Designing a nanobody against a DUF4177 domain-containing protein from Actinomycetota

Target sequence: MQRYTYKVVEVREKLLGGKMSGDKLEKLLNDHAEDGWQLKAITSAEVKGRVGPGGVDGLLVTFERPVQ

Starting nanobody, numbered sequentially along the chain: QVQLVESGGGLVQAGGSLRLSCAVSGRADSVDVSGWFRQAPGKEREFVAGIYWDTGSTYVADSAKGRFTISRDNAKNSVYLQMDSLKPEDTALYYCAATDYYDSTISPSPRLWLYWGQGTQVTVSS

Co-folded model of the target and the binder:
Amino acid sequence: MQRYTYKVVEVREKLLGGKMSGDKLEKLLNDHAEDGWQLKAITSAEVKGRVGPGGVDGLLVTFERPVQ
Amino acid sequence: QVQLVESGGGLVQAGGSLRLSCAVSGRADSVDVSGWFRQAPGKEREFVAGIYWDTGSTYVADSAKGRFTISRDNAKNSVYLQMDSLKPEDTALYYCAATDYYDSTISPSPRLWLYWGQGTQVTVSS
Repeated sequence: MQRYTYKVVEVREKLLGGKMSGDKLEKLLNDHAEDGWQLKAITSAEVKGRVGPGGVDGLLVTFERPVQ
Repeated sequence: QVQLVESGGGLVQAGGSLRLSCAVSGRADSVDVSGWFRQAPGKEREFVAGIYWDTGSTYVADSAKGRFTISRDNAKNSVYLQMDSLKPEDTALYYCAATDYYDSTISPSPRLWLYWGQGTQVTVSS
């Protein structure tokens, strides 16, 4: 039975506007794929802000990879 | 833009200690994860240690576990690598690295780190 491990990346959507946001997300996905992480889901969510209380709008990007 | 500047490298005898510093500037408040990599001549960049800025939680590679400690100072926007019990095998160019997204697992893969410093040389003599 194949088991999987999961990884979640939180991305602040405010920095992803327009064509540049698509290019940044594409790079993130492809770089993870090169390390064997397969995209499972992208979810809109409130994510951590680095500065100040509370969260900001963003994406949760969930990856899976086989356990060896 | 995020800029990273390493300092504190040098020549040290085996068994000695050295402390590396990485000053984070520019959009330093956007950095979620910082870490250290090293590259010996003829080898690939190797993950050494990483730290989350918000919690201070750390992850140290097996080759450095028990000998190296990563820490950060939020007020100075700085990350540190304390290296104790140094061995000749630790000789390398040490890079500070960072990313502006939060990764639930600190990655040892260099391609997943967005910002890099110029490196500081550490040389451990036998």

All structures and binding effects described here are computed predictions, and none has been measured.

Candidate 1. What does the swap Tyr101Arg do in the nanobody's CDR3 loop? Prediction: It ranks worse than the starting design, which remains the incumbent, or best design so far. Tyr101 rests against target Val9, Leu28 and His32, whereas the arginine variant cannot be placed reliably. A charged side chain probably suits this largely nonpolar patch poorly.

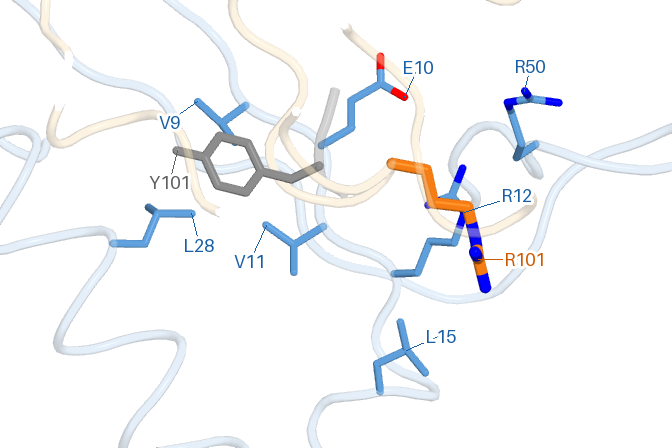
Tyr101Arg overlaid on the earlier pose, with the old side chain gray, the new one orange and target residues, including Val9 and Leu28, blue. Here and below, any dashes link polar atoms that lie close in one sampled model; the discussion ignores those that don't recur across predictions.

Candidate 2. How does Tyr101Leu fare at the same position? Prediction: It comes out behind, with no dependable binding arrangement. Leucine is hydrophobic, but may lack the reach and flat face that tyrosine offers this patch.

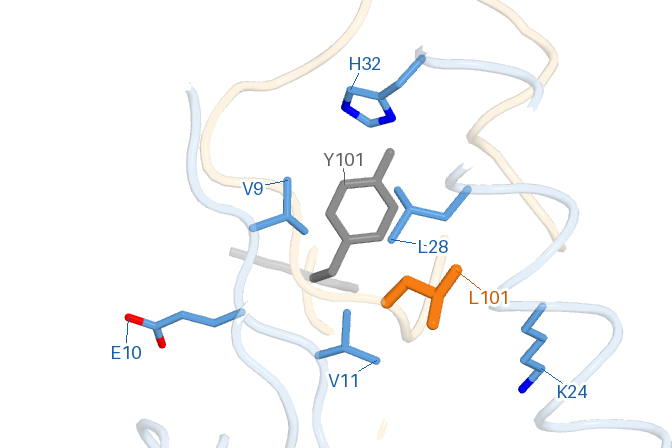
Tyr101Leu with target Val9, Leu28 and His32.

Candidate 3. What about a small polar residue, Tyr101Ser? Prediction: This swap is deleterious, and the nanobody's placement is uncertain. With three different replacements behind tyrosine, its aromatic ring appears important, and Tyr101 stays.

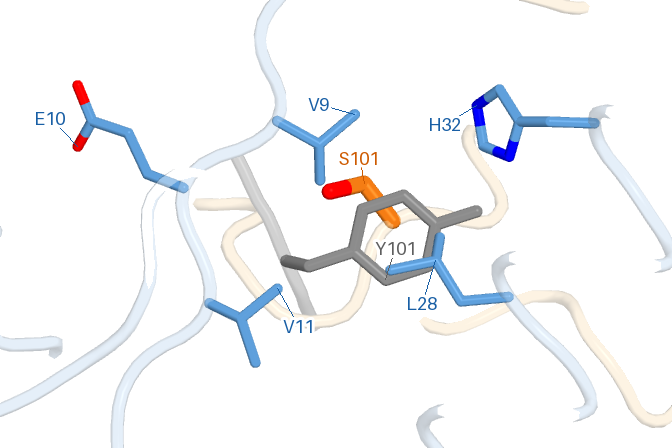
Tyr101Ser with target Val9, Leu28 and His32.

Candidate 4. What follows from Arg27Ser in CDR1? Prediction: Computed binding is essentially unchanged, so the incumbent stands. Arg27 only grazes target Leu15 and serine makes no lasting contact, suggesting there is little to lose.

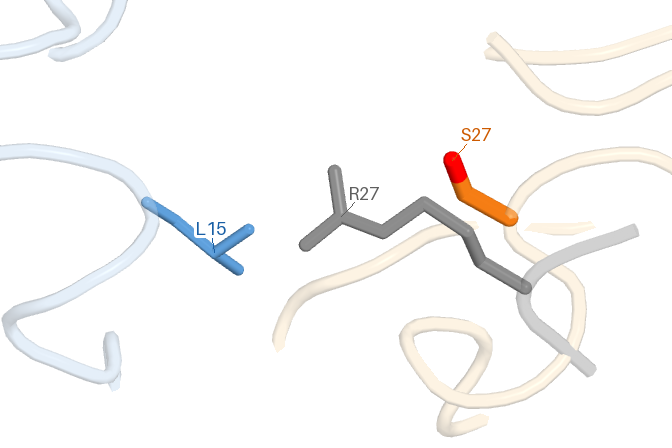
Arg27Ser with target Leu15.

Candidate 5. How does Asp54Tyr in CDR2 compare? Prediction: It is neutral and is not adopted. A salt bridge to target Lys48 gives way to glancing contacts with Lys48, Gly49 and Arg50. Nanobody framework residue Asn77 gains a hydrogen bond to target Arg50, so the bridge may be either dispensable or compensated for.

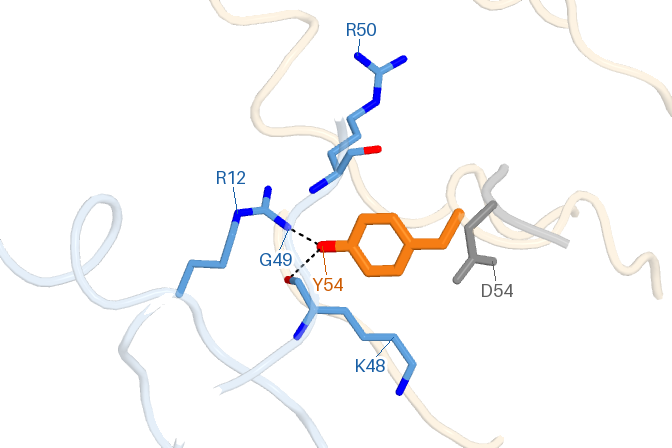
Asp54Tyr with target Lys48, Gly49 and Arg50.

Candidate 6. What happens with Tyr102Lys + Pro108Glu + Leu114Asp, all in CDR3? Prediction: The combination ranks worse and is set aside. In the incumbent, Tyr102 lies against target Glu10, pairs with its backbone and hydrogen-bonds to target Lys48, while Pro108 and Leu114 have no consistent target partner. The variant yields no trustworthy complex, and the loss cannot be assigned to any one swap.

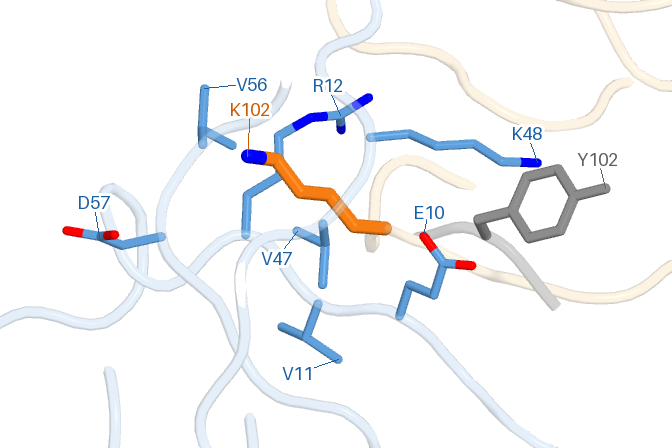
Tyr102Lys overlaid on the earlier pose, with target Glu10, Arg12 and Lys48.

Candidate 7. What is the effect of Asp103Asn in CDR3? Prediction: Modelled binding is reduced. Asp103 sits against target Lys7 and forms a salt bridge with it, while the variant finds no reliable fit. Asparagine has a similar size but no charge, which suggests that the charge matters. Asp103 is kept.

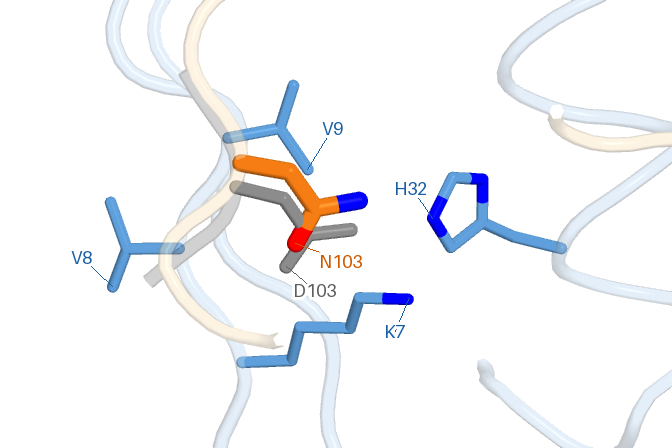
Asp103Asn with target Lys7, Val9 and His32.

Candidate 8. Where does Thr105Ile, further along CDR3, rank? Prediction: It falls behind the incumbent. Thr105 only brushes target Lys7, and the isoleucine variant has no well-defined position on the target. The contacts do not explain this loss.

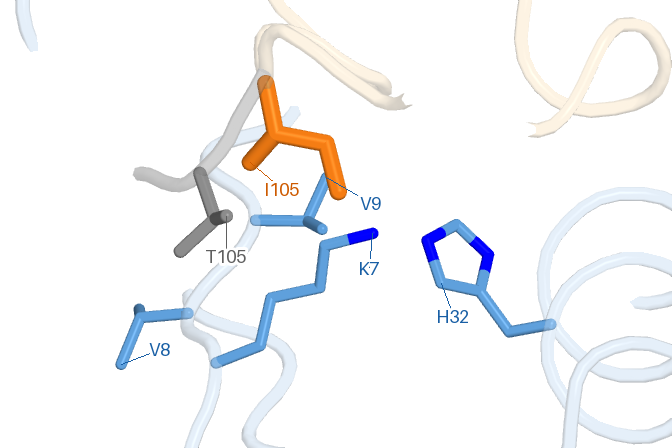
Thr105Ile overlaid on the earlier pose, with target Lys7 and Val8.

Candidate 9. How does the design respond to Leu112Gln in CDR3? Prediction: The swap is deleterious and is dropped. Leu112 nestles against Asp31 and His32 on a target helix, but with glutamine the complex becomes uncertain. A polar amide may be harder to bury there than leucine's hydrocarbon.

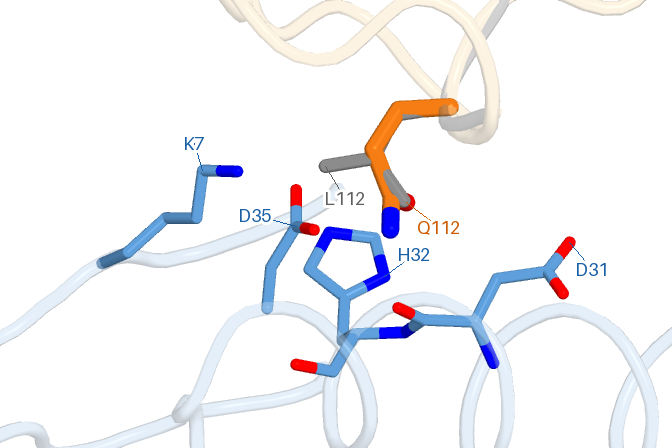
Leu112Gln overlaid on the earlier pose, with target Asp31 and His32.

Candidate 10. What happens with Ser30Tyr + Asp32Leu + Arg111His, spanning CDR1 and CDR3? Prediction: The combination ranks better and becomes the incumbent. Where Ser30 skims target Arg12 and Arg50, Tyr30 leans on Lys14 and Leu15 and hydrogen-bonds through its backbone to Arg12. Leu32 trades the aspartate's salt bridge with target Arg12 for packing against Arg12 and Arg50, whose long side chains offer nonpolar surface as well as charge. His111 stays against target Asp31 and Glu34, replacing a salt bridge to Asp35 with hydrogen bonds to that residue and the Asp31 backbone. Elsewhere, nanobody Asp29 gains a backbone hydrogen bond to target Arg12 and a salt bridge to Lys14. However, nanobody Arg27 now nears the like-charged Lys14, and nanobody Asp54 loses its bridge to target Lys48. No single swap can take the credit.

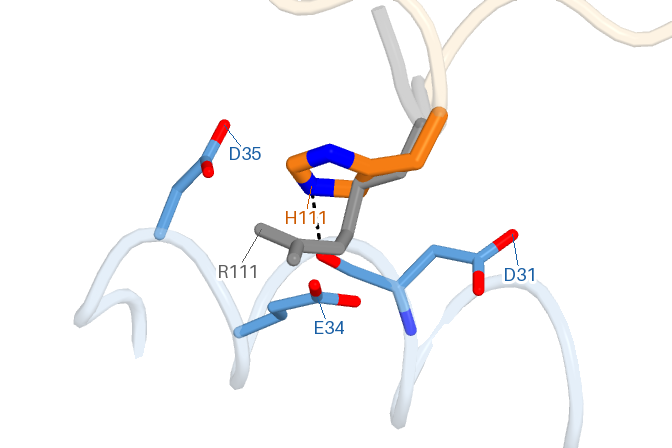
Arg111His with target Asp31, Glu34 and Asp35.

Candidate 11. What does Tyr30Val do in the new incumbent's CDR1? Prediction: It ranks about level, so Tyr30 stays. Valine keeps the backbone hydrogen bond to target Arg12 and the contact with Leu15, but not that with Lys14. Nanobody Asp29 loses its new interactions, while Arg27 is no longer close to target Lys14. These changes may offset one another, and the ring at position 30 seems optional.

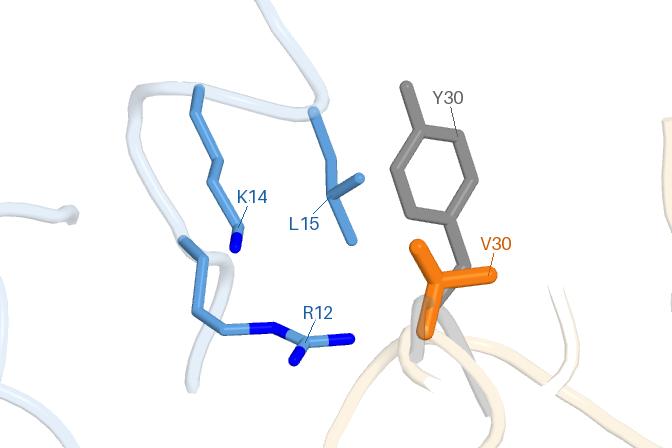
Tyr30Val with target Arg12, Lys14 and Leu15.

Candidate 12. How does Tyr102Lys fare as a single CDR3 swap? Prediction: It comes out far ahead and is carried forward. Lysine preserves the backbone pairing and packing with target Glu10 but gives up tyrosine's contacts with Lys48, and nanobody Asp103 gains contact with target Val9. A positive charge near Glu10 may help, although no salt bridge is modelled. Candidate 6 contains this same swap, so its loss may stem from the accompanying swaps or from its different parent design.

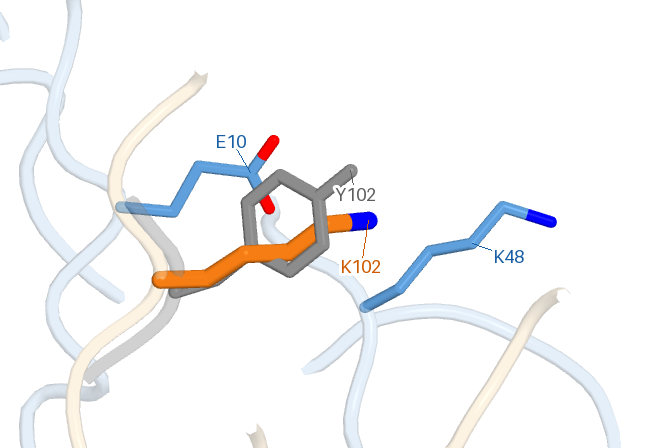
Tyr102Lys with target Glu10 and Lys48.

Candidate 13. What is the effect of Thr105His in CDR3? Prediction: Expected binding is about the same, and threonine is retained. Histidine turns a faint contact with target Lys7 into packing against Lys7 and Trp37, yet the added contact brings no evident benefit. Since histidine is tolerated, size alone is unlikely to explain the isoleucine result.

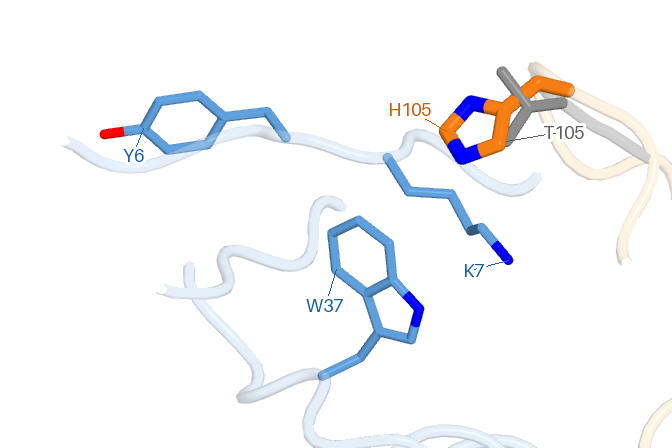
Thr105His with target Tyr6, Lys7 and Trp37.

Candidate 14. Where does Ser109Asp in CDR3 leave the design? Prediction: It ranks far worse than the incumbent. Ser109 hydrogen-bonds to target Asp35, and the variant has no credible bound arrangement. Aspartate would replace a hydrogen-bond donor with a negative charge beside another carboxylate, making repulsion a likely cause.

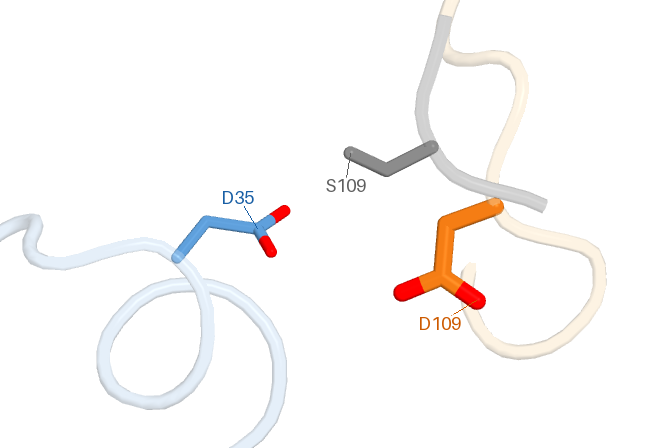
Ser109Asp with target Asp35.

Candidate 15. What comes of Asp100Met + Asp103Met + Ser104Arg in CDR3? Prediction: Modelled binding is greatly reduced, and the incumbent holds. Asp100 forms a salt bridge with target Lys24 and also contacts Arg12 and Leu15. Asp103 bridges to target Lys7 and meets Val9 and His32, while Ser104 hydrogen-bonds to the target's Val8 backbone through both its own backbone and its hydroxyl. The variant cannot be positioned with any certainty. Lost charge pairs and crowding by arginine are plausible causes, but cannot be separated.

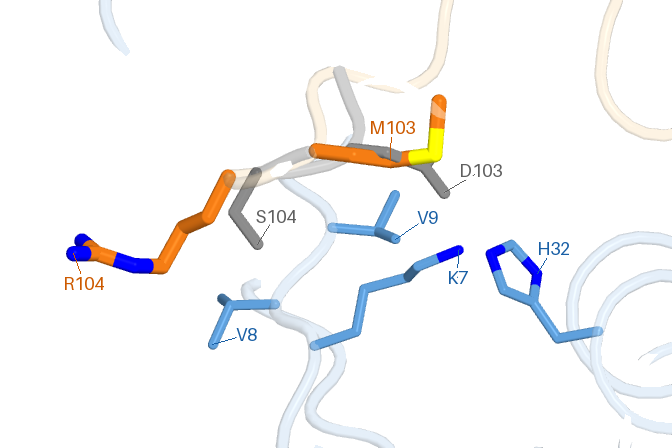
Asp103Met + Ser104Arg with target Lys7, Val8, Val9 and His32.

Candidate 16. How does Ala28Trp in CDR1 compare? Prediction: It is beneficial and joins the incumbent. Tryptophan keeps alanine's backbone hydrogen bond to target Arg50 and adds packing against Arg50 and Val51, while nanobody Asp54 settles against target Lys48. The broad indole ring probably covers loop surface that a methyl group cannot reach.

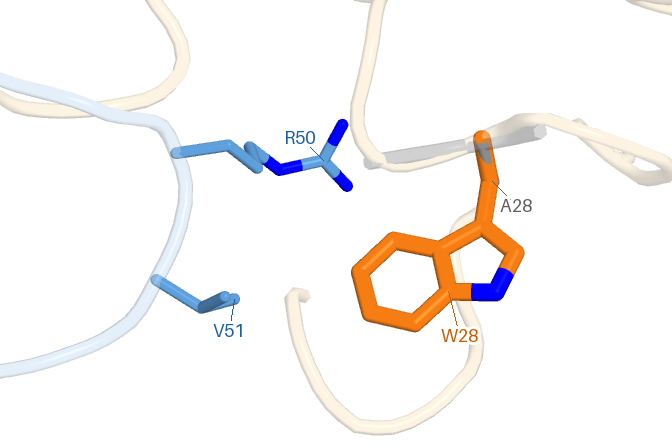
Ala28Trp with target Arg50 and Val51.

The best design overall carries Ala28Trp + Ser30Tyr + Asp32Leu + Tyr102Lys + Arg111His. It comes out far ahead of the starting nanobody in the prediction, with a confidently modelled interface.

Final sequence: QVQLVESGGGLVQAGGSLRLSCAVSGRWDYVLVSGWFRQAPGKEREFVAGIYWDTGSTYVADSAKGRFTISRDNAKNSVYLQMDSLKPEDTALYYCAATDYKDSTISPSPHLWLYWGQGTQVTVSS

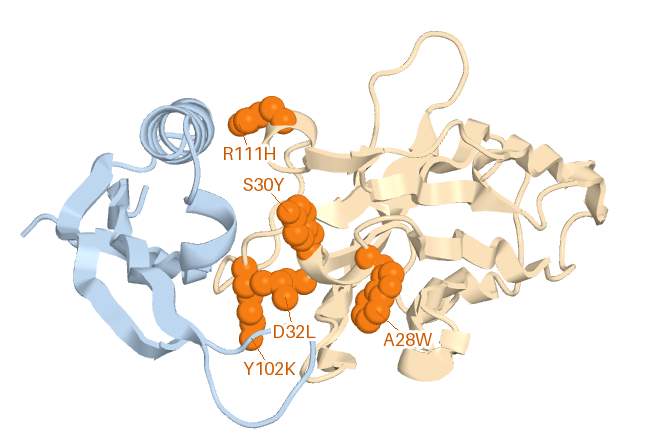
The final complex, with the target pale blue, the nanobody pale orange and side chains that differ from the start as orange spheres.

What does this target want from a binder? The predictions favor a CDR3 that pairs its backbone with the target strand at Val8 and Glu10 while also covering the neighboring helix. Along that loop, they favor aromatic Tyr101 against target Val9, Leu28 and His32, lysine over tyrosine at 102 beside target Glu10, and negatively charged Asp103 facing target Lys7. At the helix, they favor a small hydrogen-bond donor, Ser109, for target Asp35, and nonpolar Leu112 against target Asp31 and His32. Nanobody Asp100 and Ser104 also look worth keeping, though they are changed only within a group.

In CDR1, the predictions favor a large aromatic residue at 28 against target Arg50 and Val51. Nanobody Tyr30 and Leu32 are supported only as a set with His111 in CDR3, and valine serves about equally at 30. Nanobody positions 27 and 54 tolerate the swaps tried, while 105 accepts histidine but not isoleucine. The predictions argue against removing the ring at 101, neutralizing 103, placing an acid at 109 or making 112 polar.